User: The target is a DUF1905 domain-containing protein from Bacteroidota: MTHHFKAKIYKIGINWAVDVPASIVQEMIPEKGYIRIKGQINGFEFIQTLVPVKNAPYRLFVNLIMMKGGKTALGETAAFTIAQNHTIVEQIYPMPAILDQELTKHQLHDQFNLLSASRRKDVFKYLSYLKTEETIKKNIDKLMVQLHNKDKNARIP

The starting design is a 66-residue minibinder: GESVPQLLYKGLSRIEDKAEEPSLDYYLQREQIIVYLDAMVENGQSEEELRTYKDEALEYLEKMVQ

Structure prediction before any mutation:
Amino acid sequence: MTHHFKAKIYKIGINWAVDVPASIVQEMIPEKGYIRIKGQINGFEFIQTLVPVKNAPYRLFVNLIMMKGGKTALGETAAFTIAQNHTIVEQIYPMPAILDQELTKHQLHDQFNLLSASRRKDVFKYLSYLKTEETIKKNIDKLMVQLHNKDKNARIP
Amino acid sequence: GESVPQLLYKGLSRIEDKAEEPSLDYYLQREQIIVYLDAMVENGQSEEELRTYKDEALEYLEKMVQ
Repeated sequence: MTHHFKAKIYKIGINWAVDVPASIVQEMIPEKGYIRIKGQINGFEFIQTLVPVKNAPYRLFVNLIMMKGGKTALGETAAFTIAQNHTIVEQIYPMPAILDQELTKHQLHDQFNLLSASRRKDVFKYLSYLKTEETIKKNIDKLMVQLHNKDKNARIP
Repeated sequence: GESVPQLLYKGLSRIEDKAEEPSLDYYLQREQIIVYLDAMVENGQSEEELRTYKDEALEYLEKMVQ
């Protein structure tokens, strides 16, 4: 279901955001407090996550790409259309082929899957920033040692 | 050289190595900072702007766990 609202862009900490009306949020189903959405800001398409705020409306963060595409800025009111996005996190950040191959080689897929979804996402994301095969292999080797030792908090860097 | 997103992740590791179970609010801000920095890179912001944001973001997150 698609929802429409207008909201003023404000600064919060080091980022920008808008408040999402409670009437819209209550028609959505949070997963561990988060609500993943897709939508438009002034007709510009985006994917984001609504975040809960203690004793306040859910917050929709607005980044530079969204403001540029929506031709808007801090302090301005923008028009939003949003719908809940039911895509699972693993589909957004797929496992790199080299990591898959190394987990298979070392028979560590089961141990890797014991990590939280957030921890696995961090691994995929960090590997995506690395530019050389040497650096990628170094980090994967570091991860394999931790998984072999059954470290449930294994991570990279 | 390492990219600024790589440096952000190294900073996150240092904070989280010494933090006692960060709050839900910490992880919410952490995620938005990662997404925002990626957007700055895609938008073509200068390396100096990226480093400034990264430093401010890590300082902000570090204060949240103190």

How does it sit on the target?

Reply: It uses three helices. On the first, Tyr9 lies against the target's Asp122, Lys125, Tyr126, Tyr129 and Pro157. On the second, Arg30, Glu31 and Asp38 form salt bridges with target Asp122, Lys121 and Lys125, while Leu28 meets target Tyr34 and Val51. The third rests beside target Ile14. All structures and binding effects here are computed predictions, not measurements.

User: What happens if the binder changes Glu31 to Val and Tyr53 to Thr?

Reply: This step is predicted to diminish binding sharply. Glu31 pairs with target Lys121, and Tyr53 touches target Ile14 and hydrogen-bonds to Asn15. The shorter replacements probably cannot do these jobs, but the variant has no reliable pose to inspect. The starting design remains the current lead.

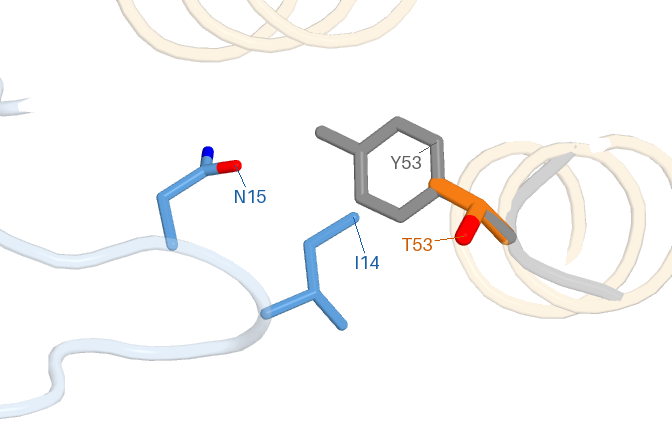
Tyr53 to Thr, overlaid on the earlier pose, with the old side chain gray, the new one orange and target Ile14 and Asn15 blue. Throughout, dashed lines are the polar contacts of just the one model drawn; some don't hold up in repeat predictions, and the text doesn't count them.

User: What about Tyr9 to Gly and Tyr36 to Phe?

Reply: The pair is predicted to be very harmful and is dropped. Glycine removes Tyr9's broadly packed ring and its hydrogen bond to target Asp122, while phenylalanine removes a hydroxyl near target Trp16, Asn63 and Leu64. The missing ring seems the greater loss, though the variant cannot be placed confidently.

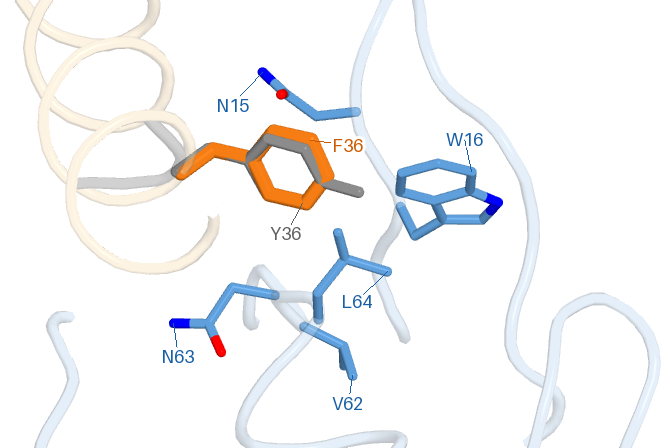
Tyr36 to Phe, overlaid on the earlier pose, beside target Trp16, Asn63 and Leu64.

User: And Gln6 to Glu with Tyr9 to Trp?

Reply: Together they are predicted to boost binding, giving a new current lead. Trp9 keeps the tyrosine's five target neighbours without the hydrogen bond to Asp122. Glu6 still touches target Leu130 but leaves Tyr126 and Tyr129. The larger ring may cover this aromatic patch better, although either replacement could contribute.

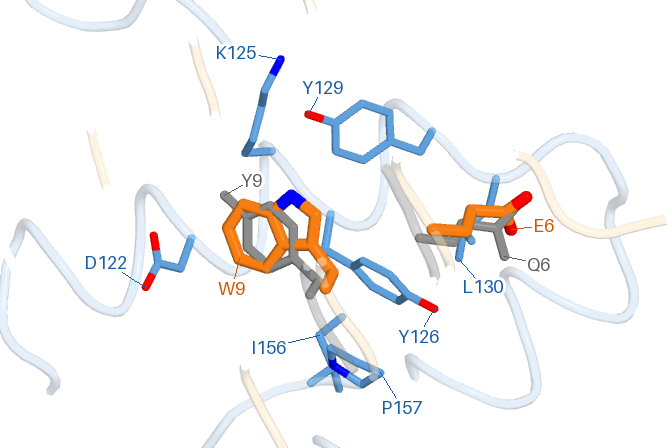
Tyr9 to Trp and Gln6 to Glu among target Asp122, Lys125, Tyr126, Tyr129, Leu130 and Pro157.

User: How do Leu12 to Ala and Ile33 to Leu fare?

Reply: They are predicted to be strongly harmful, so neither stays. Position 12 has no stable target contact either way, and position 33 keeps touching target Ile14. Binder Leu28 loses target Val51, but the contacts do little to explain so large a drop.

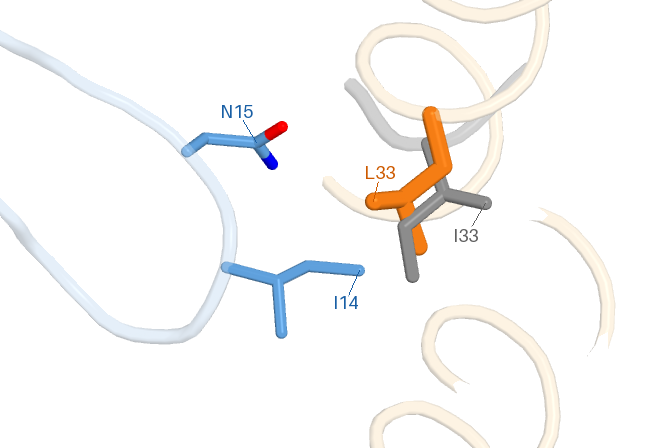
Ile33 to Leu beside target Ile14 and Asn15.

User: Suppose the step is Leu12 to Glu and Glu56 to Arg.

Reply: That is predicted to diminish binding greatly, and the current lead stands. Glu12 reaches target Lys131, and Arg56 hydrogen-bonds to the backbone of target Ile14, which Glu56 only grazes. The binder sits differently, however, perhaps because Leu12 normally helps hold its helices together.

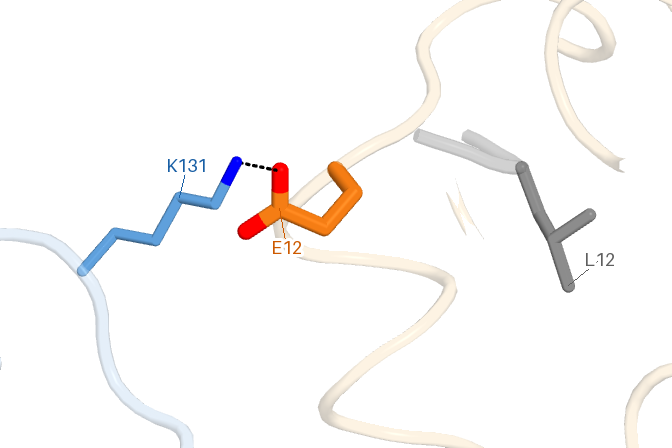
Leu12 to Glu near target Lys131, with the old binder overlaid on the new pose.

User: What do Leu28 to Phe and Tyr60 to Leu do?

Reply: This pair is predicted to be helpful and joins the current lead. Phe28, on the second helix, keeps target Tyr34 and Val51 and adds Thr49 and Phe61, suggesting that a ring fills this largely hydrophobic patch better. On the third helix, Leu60 keeps target Ile14 but gives up Gly13. Their separate effects are unknown.

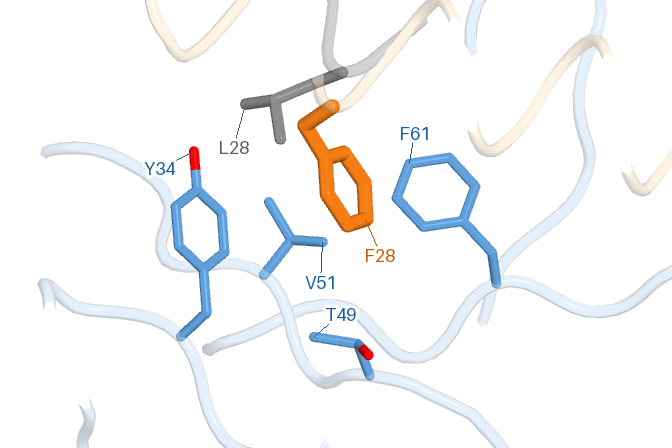
Leu28 to Phe among target Tyr34, Thr49, Val51 and Phe61.

User: How about Ser13 to Ala and Tyr36 to Gln?

Reply: The step is predicted to boost binding, and both replacements carry forward. Ala13 loses serine's hydrogen bonds to target Arg155 and the Pro157 backbone. Gln36 leaves target Asn15 and Asn63, keeps Trp16 and hydrogen-bonds to the Leu64 backbone, which may suit a flexible amide. Binder Asp25 and Gln29 also gain hydrogen bonds, to target Tyr34 and Asn15.

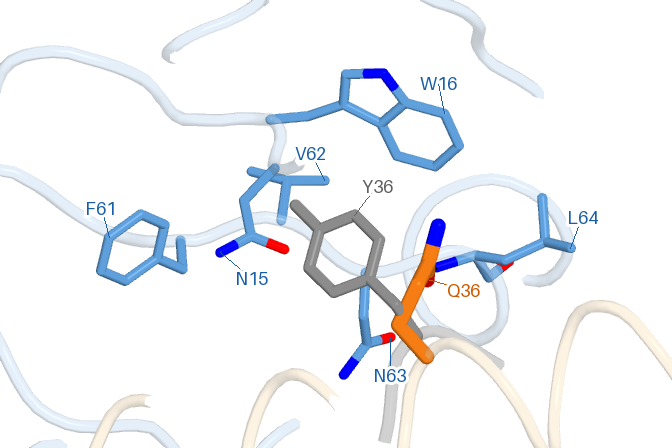
Tyr36 to Gln beside target Asn15, Trp16, Asn63 and Leu64.

User: And Pro5 to Met with Glu16 to Gln?

Reply: These are predicted to be harmful and are left out. Met5 touches target Tyr129 as proline does, but neutral Gln16 loses the salt bridge to target Arg155. Binder Asp38 also loses its bridge to target Lys125, so weaker charge pairing is a plausible cause.

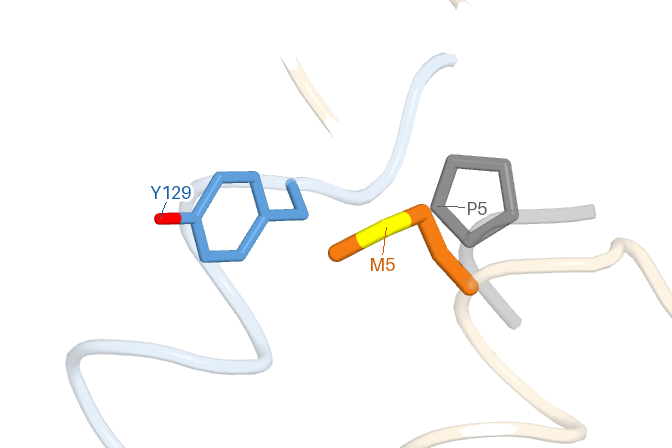
Pro5 to Met beside target Tyr129.

User: What comes of Lys10 to Tyr and Gln29 to Leu?

Reply: They are predicted to be harmless but bring no gain, so the current lead stays. Tyr10 rests on target Pro157 as lysine does. Leu29 gives up the hydrogen bond to target Asn15, which therefore looks dispensable here.

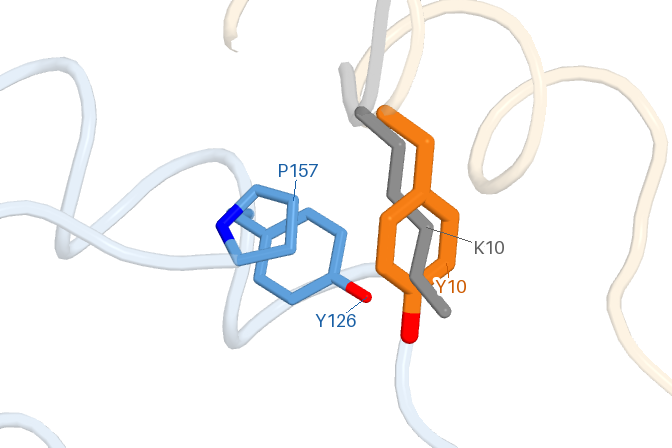
Lys10 to Tyr near target Tyr126 and Pro157.

User: What about Gln36 to Met and Asp38 to Pro?

Reply: This step is predicted to diminish binding severely and is discarded. Met36 touches target Trp16, Asn63 and Leu64 without the backbone hydrogen bond. Pro38 still meets target Tyr129 but loses the hydrogen bond to it and the salt bridge to Lys125. Proline may also distort the second helix.

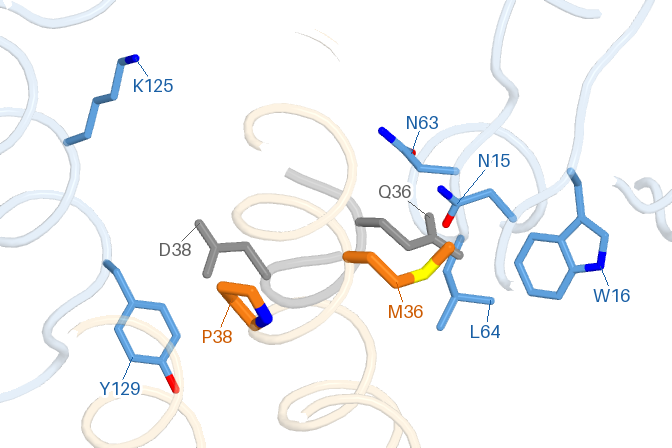
Gln36 to Met and Asp38 to Pro with target Trp16, Asn63, Leu64, Lys125 and Tyr129.

User: How do Glu31 to Tyr and Asp38 to Asn compare?

Reply: Against the current lead, they are predicted to be very harmful and are not kept. Glu31 only brushes target Lys121, whereas Asp38 bonds to target Lys125 and Tyr129. Removing two acids near these lysines could weaken attraction, but no dependable pose emerges to show it.

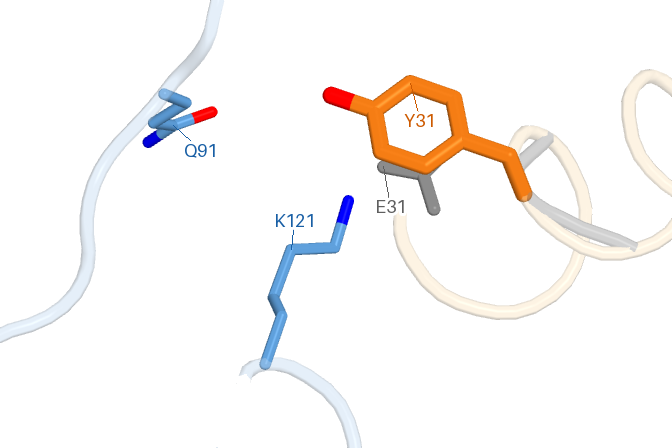
Glu31 to Tyr, overlaid on the earlier pose, near target Gln91 and Lys121.

User: And Phe28 to Val with Arg30 to Gln?

Reply: The combination is predicted to diminish binding steeply, so it is set aside. Of the ring's target partners, Val28 keeps only Val51. Gln30 loses the salt bridge to target Asp122 and finds no lasting substitute. Both lost packing and lost charge may matter.

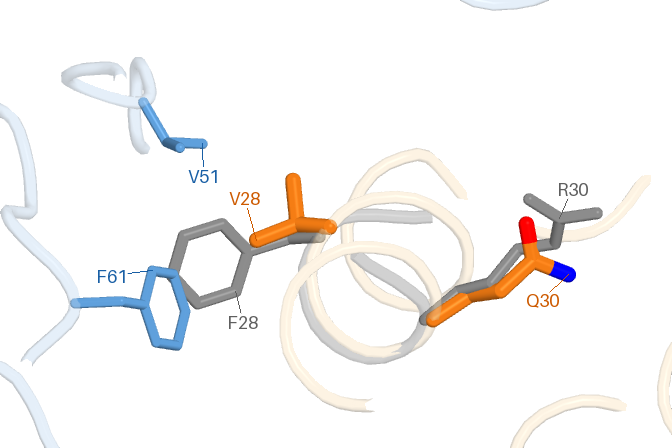
Phe28 to Val and Arg30 to Gln with target Val51 and Phe61, the old binder overlaid on the new pose.

User: Suppose the replacements are Glu6 to Gln and Arg30 to Met.

Reply: They are predicted to be highly harmful, leaving the current lead in place. Gln6 slips off target Leu130, and uncharged Met30 cannot bridge to target Asp122. Binder Trp9 also loses that aspartate and its own hydrogen bond to target Tyr129, suggesting a wider disturbance.

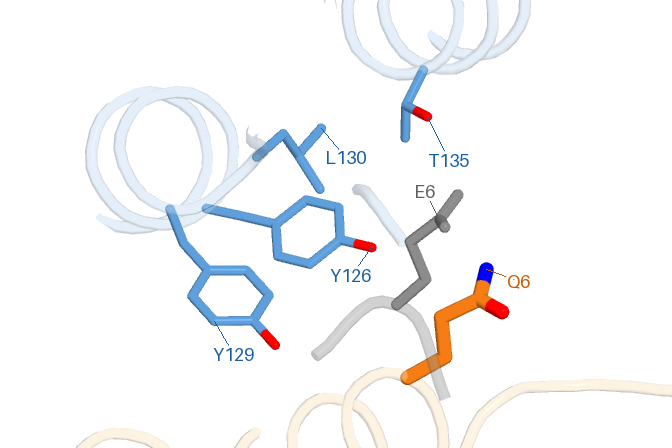
Glu6 to Gln near target Tyr126, Tyr129, Leu130 and Thr135.

User: What happens with Ala13 to Ser and Leu24 to Asp?

Reply: Predicted binding is about the same, and neither is adopted. Ser13 regains hydrogen bonds to target Arg155 and the Pro157 backbone, while Asp24 largely loses leucine's packing against target Lys32 and Tyr34. The effects may cancel, or both may be small.

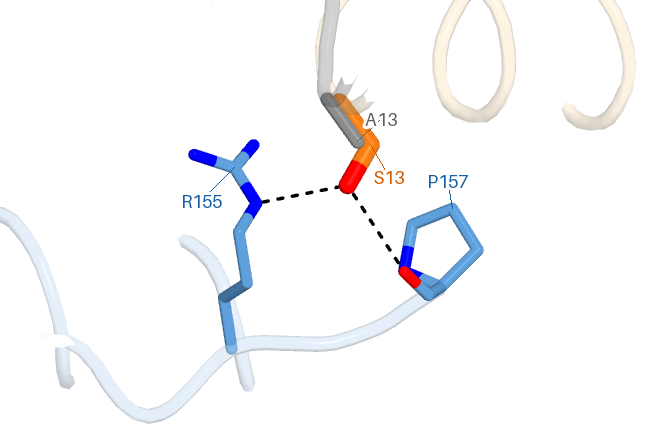
Ala13 to Ser beside target Arg155 and Pro157.

User: How about Glu16 to Lys and Ile33 to Leu?

Reply: This pair is predicted to diminish binding greatly and is rejected. Lys16 trades the salt bridge with target Arg155 for one with Asp122, also reaching Ser118 and Arg119. Binder Trp9 loses target Asp122, so the charge reversal may unsettle that patch. Leu33 still touches target Ile14, but it now appears in two poor variants and may share the blame.

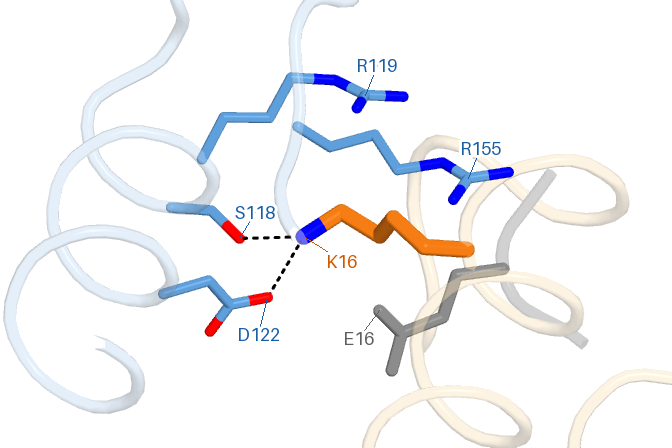
Glu16 to Lys among target Ser118, Arg119, Asp122 and Arg155.

User: And Phe28 to Tyr with Gln36 to Glu?

Reply: The step is predicted to be harmless, without displacing the current lead. Tyr28 holds target Tyr34 and Val51 but loses Thr49 and Phe61. Glu36 swaps target Trp16 for Asn63 and keeps the hydrogen bond to the Leu64 backbone. Preserving a ring and that bond may be enough.

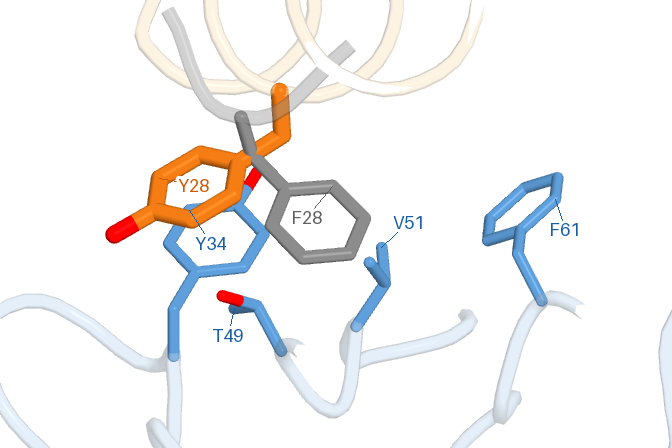
Phe28 to Tyr among target Tyr34, Thr49, Val51 and Phe61.

User: What do Asp25 to Val and Met40 to Tyr do?

Reply: They are predicted to leave binding much as it is, so the current lead holds. Val25 loses the hydrogen bond to target Tyr34. Tyr40 settles against target Trp16 and Leu64, where methionine only skims Leu64, possibly offsetting that loss.

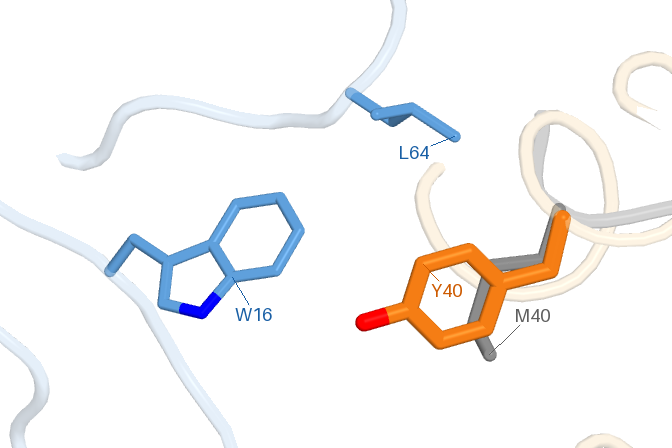
Met40 to Tyr beside target Trp16 and Leu64.

User: What about Arg30 to His and Glu56 to Lys?

Reply: Together they are predicted to be very harmful and are dropped. His30 hardly reaches target Asp122, losing arginine's salt bridge, and binder Pro5, Glu6 and Trp9 each lose a target contact. Lys56 touches target Ile14 as glutamate does. Histidine is probably too short and too weakly charged here.

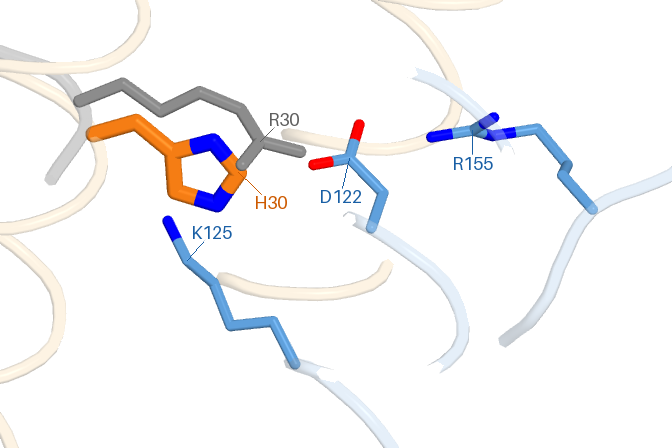
Arg30 to His near target Asp122, Lys125 and Arg155.

User: And Phe28 to Tyr with Glu56 to Lys?

Reply: This combination is predicted to be harmless, with no gain to carry forward. Tyr28 keeps target Tyr34 and Thr49 while losing Val51 and Phe61, and Lys56 stays on target Ile14. Since Lys56 is tolerated here, His30 is the likelier cause of the previous step's drop.

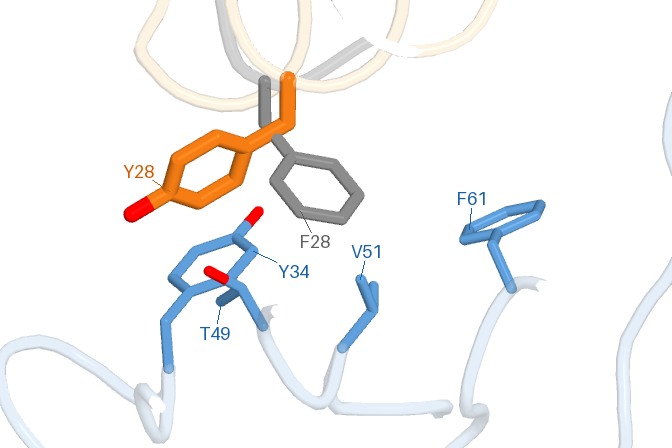
Phe28 to Tyr with target Tyr34, Thr49, Val51 and Phe61.

User: Which design comes out best overall?

Reply: The best predicted binder is this one: GESVPELLWKGLARIEDKAEEPSLDYYFQREQIIVQLDAMVENGQSEEELRTYKDEALELLEKMVQ

It carries Gln6 to Glu, Tyr9 to Trp, Ser13 to Ala, Leu28 to Phe, Tyr36 to Gln and Tyr60 to Leu. Together these are predicted to boost binding greatly over the start, with a confidently modelled interface.

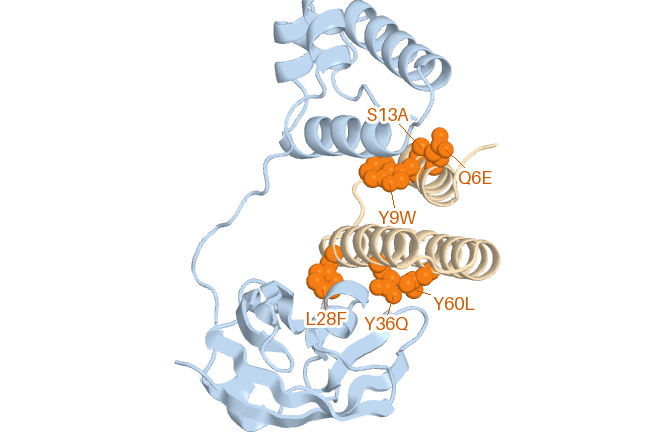
The final complex, with the target pale blue, the binder pale orange and side chains that differ from the start as orange spheres.

User: So what does this target want from a binder?

Reply: The predictions favor two aromatic anchors: tryptophan at binder position 9, against target Tyr126, Tyr129 and Pro157, and phenylalanine or tyrosine at 28, beside target Tyr34. At binder position 36, they favor glutamine or glutamate, either of which can hydrogen-bond to the target's Leu64 backbone. They also favor matched charges, with binder Glu16, Arg30 and Asp38 facing target Arg155, Asp122 and Lys125, and keeping binder Ile33 and Tyr53 around target Ile14.

Because the replacements come in pairs, these individual roles are inferences. Binder positions 10, 24, 25, 29 and 40 appear more tolerant. The predictions argue against shrinking the anchors, removing or reversing the matched charges, putting proline in the second helix, or replacing Leu12, which may support the fold without steadily touching the target.